The starting design is an 89-residue minibinder that sets its first strand and third helix against the strands and loops of a Gnk2-homologous domain from Arabidopsis thaliana cysteine-rich receptor-like protein kinase 10. All structures and binding effects here are computed, and none has been measured.

Target: TYVYHTCQNTANYTSNSTYNNNLKTLLASLSSRNASYSTGFQNATVGQAPDRVTGLFNCRGDVSTEVCRRCVSFAVNDTLTRCPNQKEATLYYDECVLRYSNQNI

Starting binder: LKKHKKRKFRIFQQFEDKNGKILTLNVLVKGFDDSKAETKEDILKEFERVLEEQAGYSEEAKNALEVFKSLSDKQKEKILPEIEWHIRR

In silico complex, binder last:
């Protein structure tokens, strides 16, 4: 479950922006059925500057593939509520962390 | 655990050097002994020790060690929250 998060209020996007579309694509990729839950780490980059978004998930090393997958799925859905319209966010949960940014992670 | 316990986890973070170049710390840490990681200083020491050991047989770890040694103390502090999250009980 949730532990804490940080959002960057210095960079926002609008709901109809290319950035928002890229972020949704990124989050879908990280939460896909075929994502790297067995290794517990995956990063991805979507789009081109200035609309490029990079993100990752990282699961605790002591959790199973199934636990990792459930955590990442939850985190992807939870992120947009906790950091609405923010270009950068890091969210820590009990079993995984989800991070994305328009800059370097 | 009260005895020797080894942790395995990946650290991925990017930093900017003094010239604006991007340094990437990306390494799978194996054998991190959380019994030796009581303080923040101890955590960073154990992290470096493991990278030094792995650098003998892993190019990924060798590159990560070079990046880590090039970081300022302020930059190294940014690694701590993620390690602490990985090794918490």
């Amino acid at each position: 479950t949730y532990v804490y998060h940080t959002c960057q209020n210095t960079a926002n996007y609008t709901s109809n922006s290319t950035y928002n579309n890229n972020l949704k694509t990124l989050l879908a990729s990280l939460s896909s059925r075929n994502a790297s839950y067995s290794t517990g780490f995956q990063n991805a980059t979507v789009g081109q500057a200035p609309d490029r978004v990079t993100g990752l998930f990282n699961c605790r090393g002591d959790v199973s593939t199934e636990v990792c997958r459930r955590c990442v799925s939850f985190a992807v859905n939870d992120t947009l509520t906790r950091c609405p319209n923010q270009k950068e966010a890091t969210l820590y949960y009990d079993e995984c962390v989800l991070r994305y940014s328009n800059q370097n992670i | 655990l009260k005895k020797h316990k080894k942790r395995k986890f990946r650290i991925f973070q990017q930093f900017e050097d003094k010239n604006g170049k991007i340094l990437t710390l990306n390494v799978l840490v194996k054998g991190f002994d959380d019994s030796k990681a009581e303080t923040k200083e101890d955590i960073l020491k154990e992290f470096e020790r493991v990278l030094e050991e792995q650098a003998g047989y892993s190019e990924e770890a060798k590159n990560a060690l070079e990046v880590f040694k090039s970081l300022s103390d302020k930059q190294k502090e940014k690694i701590l929250p993620e390690i602490e999250w990985h090794i918490r009980r």

On the binder's strand 1, Arg10 rests on target Phe41 and forms a backbone hydrogen bond to Asn58. Binder Phe12 lies against target Phe41, Leu56 and Ile105, and binder Gln14 meets target Asn104 and Ile105. From helix 3, Glu82 forms a salt bridge with target Arg99, His86 hydrogen-bonds to target Asn58, and Trp85 nestles among target Cys59, Arg60, Tyr92, Glu95, Cys96 and Val97.

## Mutant 1: R49K and H86F

With R49K and H86F, the design ranks about level with the start, and neither is kept. Binder position 49, in helix 1, has no lasting target contact with either side chain. In helix 3, Phe86 replaces the histidine's hydrogen bond to target Asn58 with packing against the same residue, suggesting that this bond is replaceable.

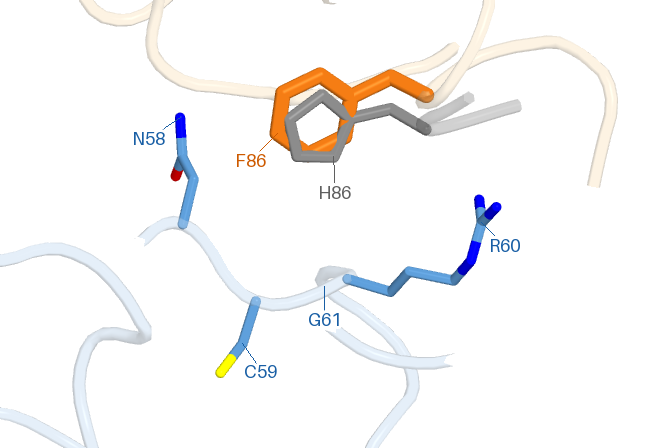
H86F is shown with the old side chain in gray, the new one in orange, and target Asn58, Cys59, Arg60 and Gly61 in blue. Only one of the repeated predictions is pictured each time, with dashes for its possible hydrogen bonds; some don't hold up in repeat predictions, and the text doesn't count them.

## Mutant 2: K8I and E66K

K8I and E66K leave predicted binding essentially unchanged, so the start remains the best design so far. Binder position 8, on strand 1, only grazes target Gly61 as lysine or isoleucine, which leaves a hydrophobic side chain little to bury against. Position 66, in helix 2, stays out of the interface.

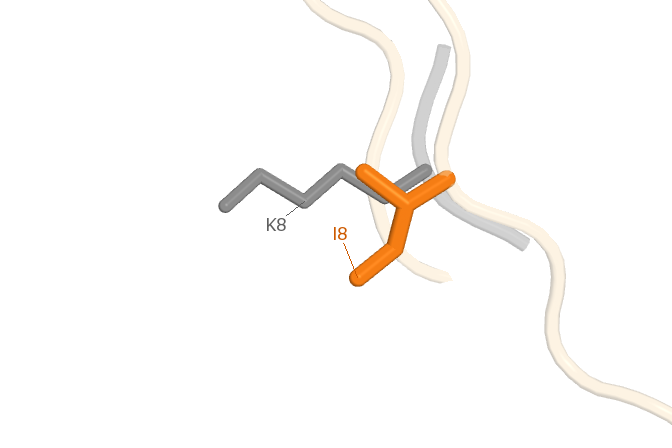
K8I is shown with no target residue near enough to draw.

## Mutant 3: R10F and E82S

R10F with E82S is predicted to weaken binding and is set aside. Binder Phe10 preserves the arginine's contacts with target Phe41 and Asn58, but the short, neutral Ser82 gives up the salt bridge to target Arg99. Binder Trp85 and Arg88 also lose backbone hydrogen bonds to target Arg60. The missing charge pair is a plausible cause, though neither substitution is tested alone.

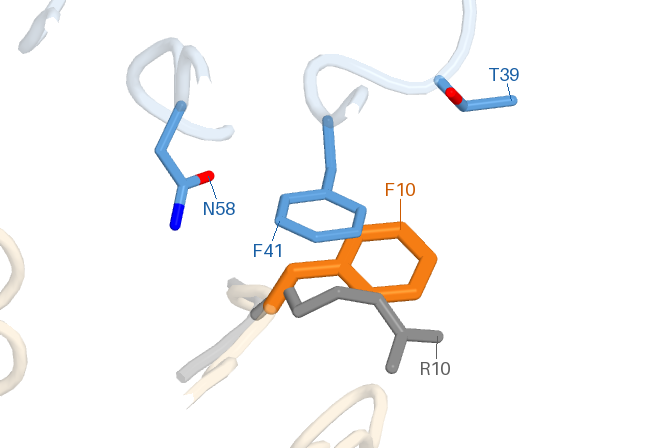
R10F is shown beside target Thr39, Phe41 and Asn58.

## Mutant 4: K8P and F12Y

The strand 1 pair K8P and F12Y ranks much like the start and is not retained. Binder Pro8 skims target Gly61, as lysine does. Tyr12 keeps an aromatic ring on target Phe41 and Leu56 and adds packing and a hydrogen bond with Asn43, but leaves Ile105. These gains and losses may cancel.

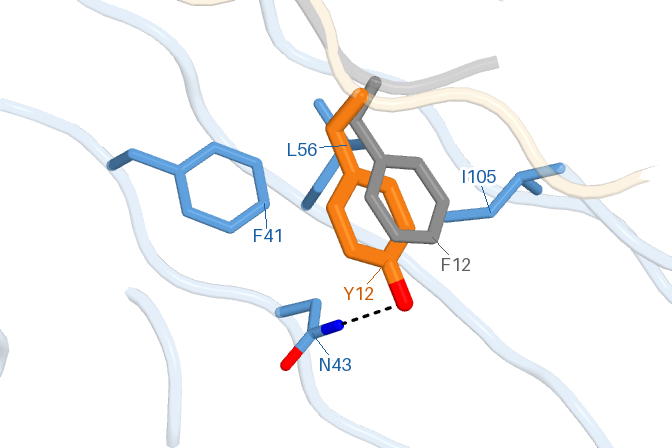
F12Y is shown among target Phe41, Asn43, Leu56 and Ile105.

## Mutant 5: W85V and R89K

W85V and R89K are expected to reduce affinity sharply, and both are dropped. No reliable bound arrangement emerges. Beforehand, Arg89 at the binder's tail hardly reaches target Arg60, whereas Trp85 packs broadly and hydrogen-bonds to the backbone of target Tyr93. Valine has neither the large ring nor its NH donor, making it the likelier cause.

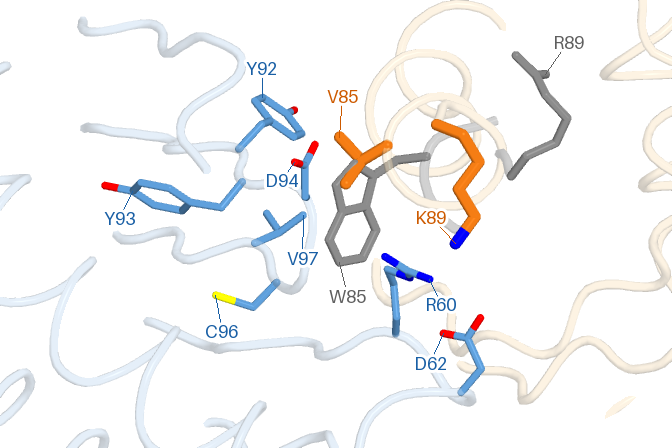
W85V and R89K are shown with target residues including Arg60, Asp62, Tyr92 and Tyr93.

## Mutant 6: R7Y and Q13H

R7Y plus Q13H ranks higher and becomes the best design so far. On strand 1, Tyr7 makes no persistent contact, but it removes a positive charge from beside target Arg60. His13 turns the glutamine's glancing approach into hydrogen bonds with target Arg99 and the Ile105 backbone. Binder Lys5 also gains a salt bridge to target Asp62. Reduced repulsion and new bonds could both contribute.

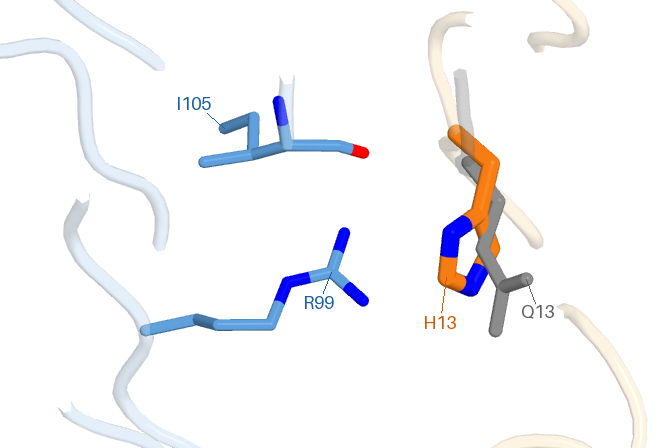
Q13H is shown next to target Arg99 and Ile105.

## Mutant 7: F12Y and H86N

The modelled interaction gets weaker with F12Y and H86N, so neither is kept. Binder Tyr12 retains the phenylalanine's packing and adds a hydrogen bond to target Asn43. Asn86 loses the histidine's backbone hydrogen bond to target Arg60, and binder Glu82 loses its salt bridge. Since Tyr12 is tolerated in mutant 4, the changes along helix 3 seem the more likely explanation.

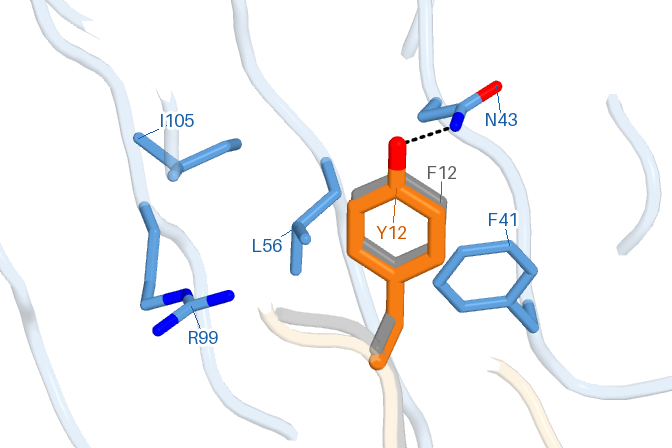
F12Y is shown with target Phe41, Asn43, Leu56, Arg99 and Ile105.

## Mutant 8: K8H, I22T and E82Y

Together, K8H, I22T and E82Y rank lower and are discarded. Binder His8 still only brushes target Gly61, while Thr22, on strand 2, turns a marginal contact with target Asn104 into a hydrogen bond. Tyr82 lies against target Tyr92 and Arg99 and hydrogen-bonds to the latter, but cannot form a salt bridge. As in mutant 3, losing the acid may matter, although the bridge from binder Lys5 to target Asp62 also disappears.

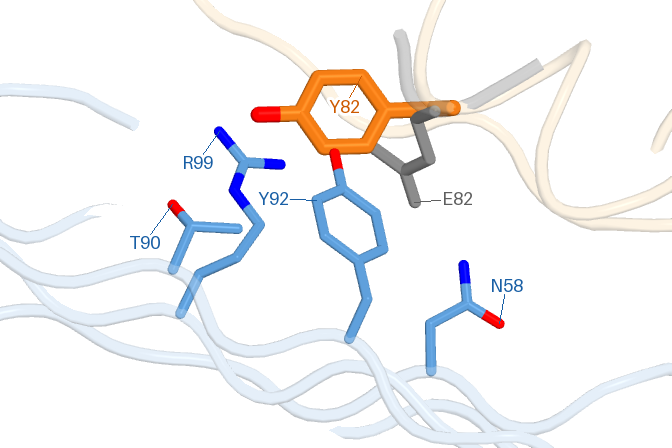
E82Y is shown near target Asn58, Thr90, Tyr92 and Arg99.

## Mutant 9: E82D

E82D alone is predicted to strengthen binding and joins R7Y and Q13H in the best design so far. Aspartate keeps the salt bridge with target Arg99 and hydrogen-bonds to target Tyr92 in place of Asn58. The shorter, less flexible acid appears to suit this spot, even though binder Phe12 and His13 lose hydrogen bonds to target Arg99.

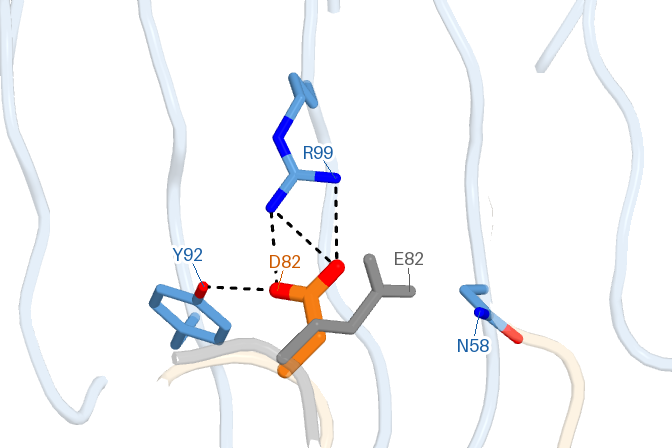
E82D is shown with target Asn58, Tyr92 and Arg99.

## Mutant 10: F12K

F12K ranks far worse and is rejected. The mutant cannot be placed on the target with confidence. Binder Phe12 covers a hydrophobic patch of target Phe41, Leu56 and Ile105, where a flexible, charged lysine probably packs poorly and is costly to bury.

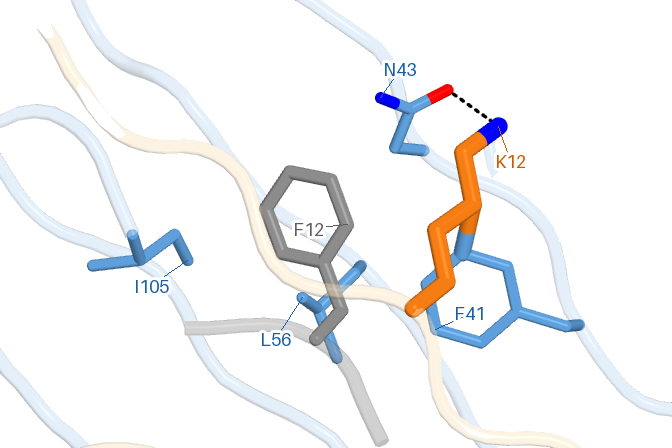
F12K is shown with target Phe41, Asn43, Leu56 and Ile105.

## Mutant 11: F12Y and Q14M

Expected affinity hardly moves with F12Y and Q14M, and neither is adopted. Binder Tyr12 covers the hydrophobic patch and again hydrogen-bonds to target Asn43. Met14 stays against target Asn104 and exchanges the glutamine's hydrogen bond to the Ile105 backbone for packing, which may be a roughly even trade.

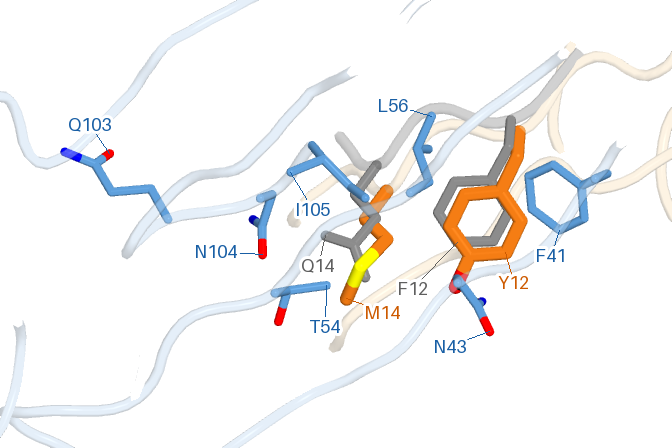
F12Y and Q14M are shown with target residues including Phe41, Asn43, Leu56, Asn104 and Ile105.

## Mutant 12: H86Q

H86Q ranks about the same as the best design so far and is not carried forward. Binder Gln86 keeps the backbone hydrogen bond to target Arg60 and adds bonds to the backbones of Cys59 and Gly61. These may do little more than replace bonds to water.

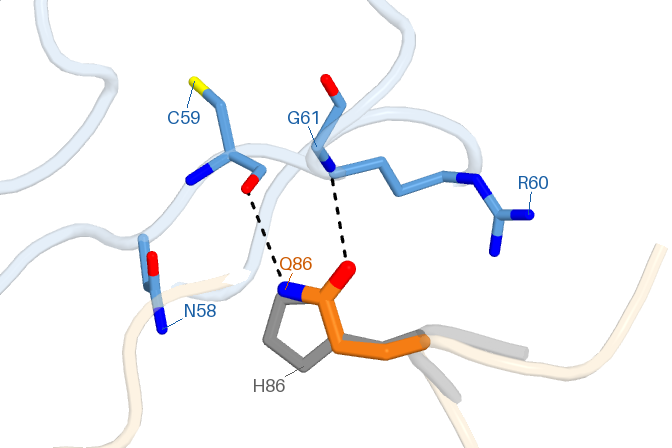
H86Q is shown beside target Asn58, Cys59, Arg60 and Gly61.

## Mutant 13: H86A

With H86A the modelled interaction holds steady, and histidine stays. Binder Ala86 still makes the backbone hydrogen bond to target Arg60, which requires no particular side chain. The histidine ring therefore seems to contribute little.

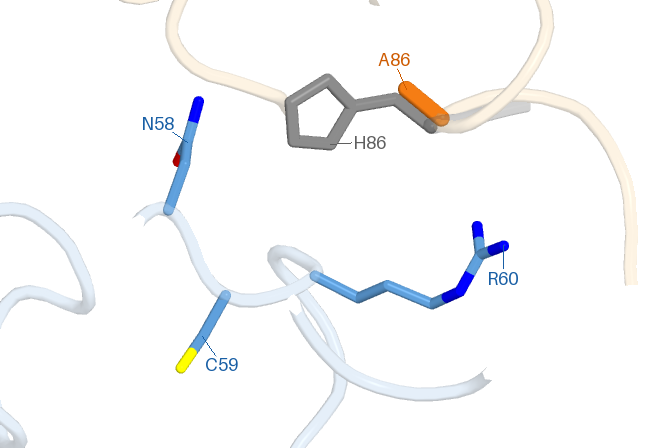
H86A is shown beside target Asn58, Cys59 and Arg60.

## Mutant 14: K8N, I11V and E66K

The combination of K8N, I11V and E66K is expected to enhance affinity, and all three enter the best design so far. The contacts do not explain the gain. Binder position 8 still only grazes target Gly61, and positions 11 (strand 1) and 66 (helix 2) have no sustained contact before or after.

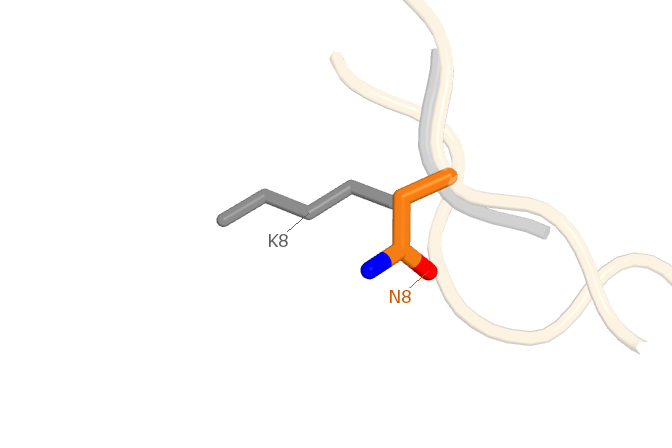
K8N is shown with no target residue within drawing distance.

## Mutant 15: H13Q, K78Y and P81W

Adding H13Q, K78Y and P81W makes the design rank far lower, and none is kept. No dependable complex is predicted. Beforehand, binder His13 and Lys78 both hydrogen-bond to the backbone of target Ile105, and Pro81 lightly touches target Tyr92. Losing those bonds, or crowding helix 3 with rings at positions 78 and 81, could be responsible.

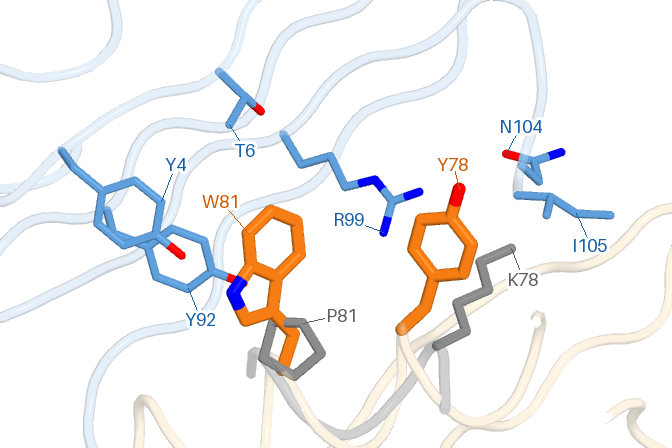
P81W and K78Y are shown with target Tyr4, Thr6, Tyr92, Arg99, Asn104 and Ile105.

## Mutant 16: F12S, H13K and H86D

F12S, H13K and H86D are predicted to weaken binding greatly and are dropped. The bound position becomes uncertain. Serine is too small and polar to cover the patch under binder Phe12, making it the leading suspect in light of F12K. Replacing His13, which bonds to target Ile105, or putting an acid at the lightly engaged position 86 may add to the loss.

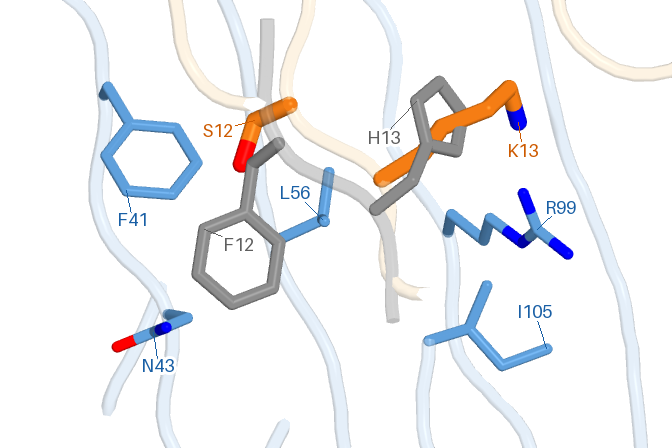
F12S and H13K are shown with target Phe41, Asn43, Leu56, Arg99 and Ile105.

## Mutant 17: W85F

The modelled interaction gets much weaker with W85F, so tryptophan stays. Binder Phe85 still touches target Arg60, Tyr92, Glu95 and Cys96, but no longer reaches Val97 and cannot hydrogen-bond to the Tyr93 backbone. An aromatic ring alone is apparently insufficient: the site seems to need the indole's size, its NH, or both.

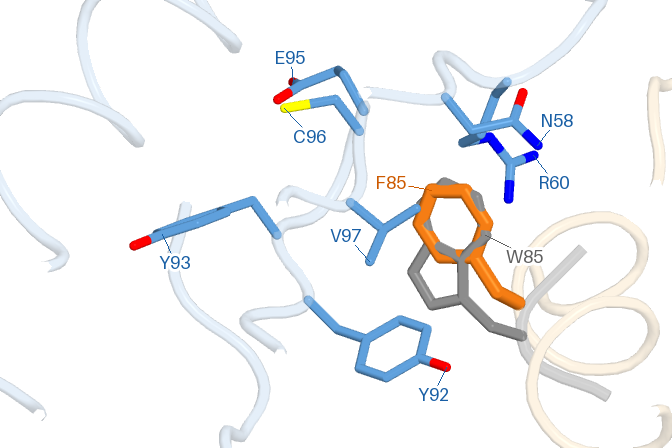
W85F is shown among target Asn58, Arg60, Tyr92, Tyr93, Glu95, Cys96 and Val97.

## Mutant 18: Q14N and R89Q

Q14N with R89Q ranks far worse and is not kept. The shorter binder Asn14 leaves target Asn104, instead packing against Ile105 and bonding to it backbone to backbone, while binder Phe12 loses most of its packing. At the tail, Gln89 gives up the packing on target Arg60 and the salt bridge to Asp62 that arginine makes by this stage. Either disruption could explain the drop.

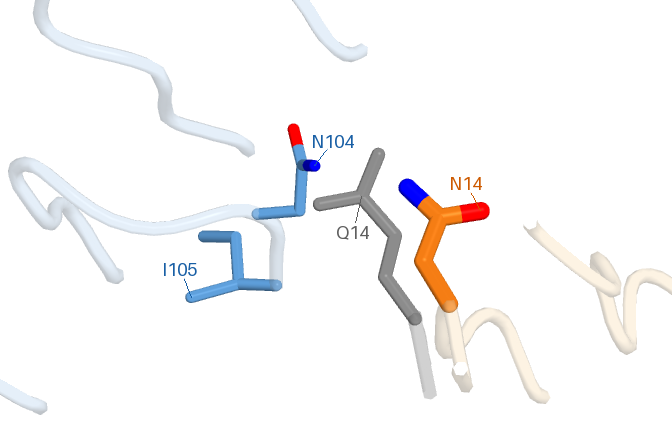
Q14N is shown next to target Asn104 and Ile105.

## The final design and what the target favors

Mutant 14 is the best design overall. It carries R7Y, K8N, I11V, Q13H, E66K and E82D, ranks far higher than the start, and has a confidently predicted interface.

Final binder: LKKHKKYNFRVFHQFEDKNGKILTLNVLVKGFDDSKAETKEDILKEFERVLEEQAGYSEEAKNALKVFKSLSDKQKEKILPDIEWHIRR

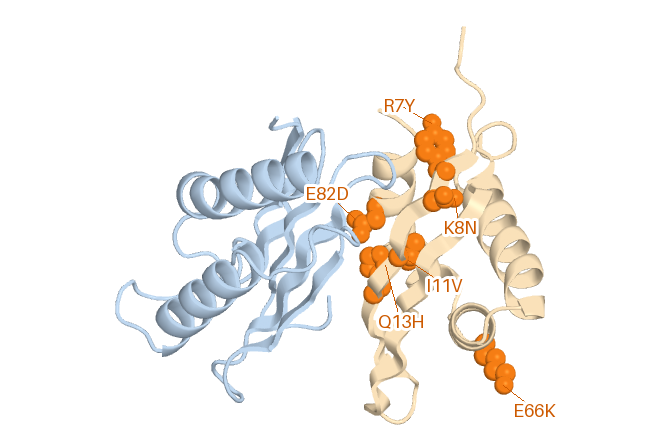
The final complex is shown with the target in pale blue, the binder in pale orange, and side chains that differ from the start as orange spheres.

The predictions favor two aromatic anchors on the binder: tryptophan at 85, against target Arg60, Tyr92 and Val97, and phenylalanine or tyrosine at 12, over target Phe41 and Leu56. They also favor an acid at binder position 82 facing target Arg99, with aspartate ahead of glutamate.

Less certainly, since the evidence comes from combined substitutions, they favor a neutral residue at binder position 7, hydrogen-bond donors at 13 and 78 for the backbone of target Ile105, glutamine or methionine at 14 to reach target Asn104, and arginine at 89 near target Asp62. Binder positions 8 and 86 accept varied side chains, although His8, Asn86 and Asp86 appear only in lower-ranking combinations. The changes the predictions argue against are a smaller residue at 85, a charged or small polar one at 12, and probably a neutral one at 82.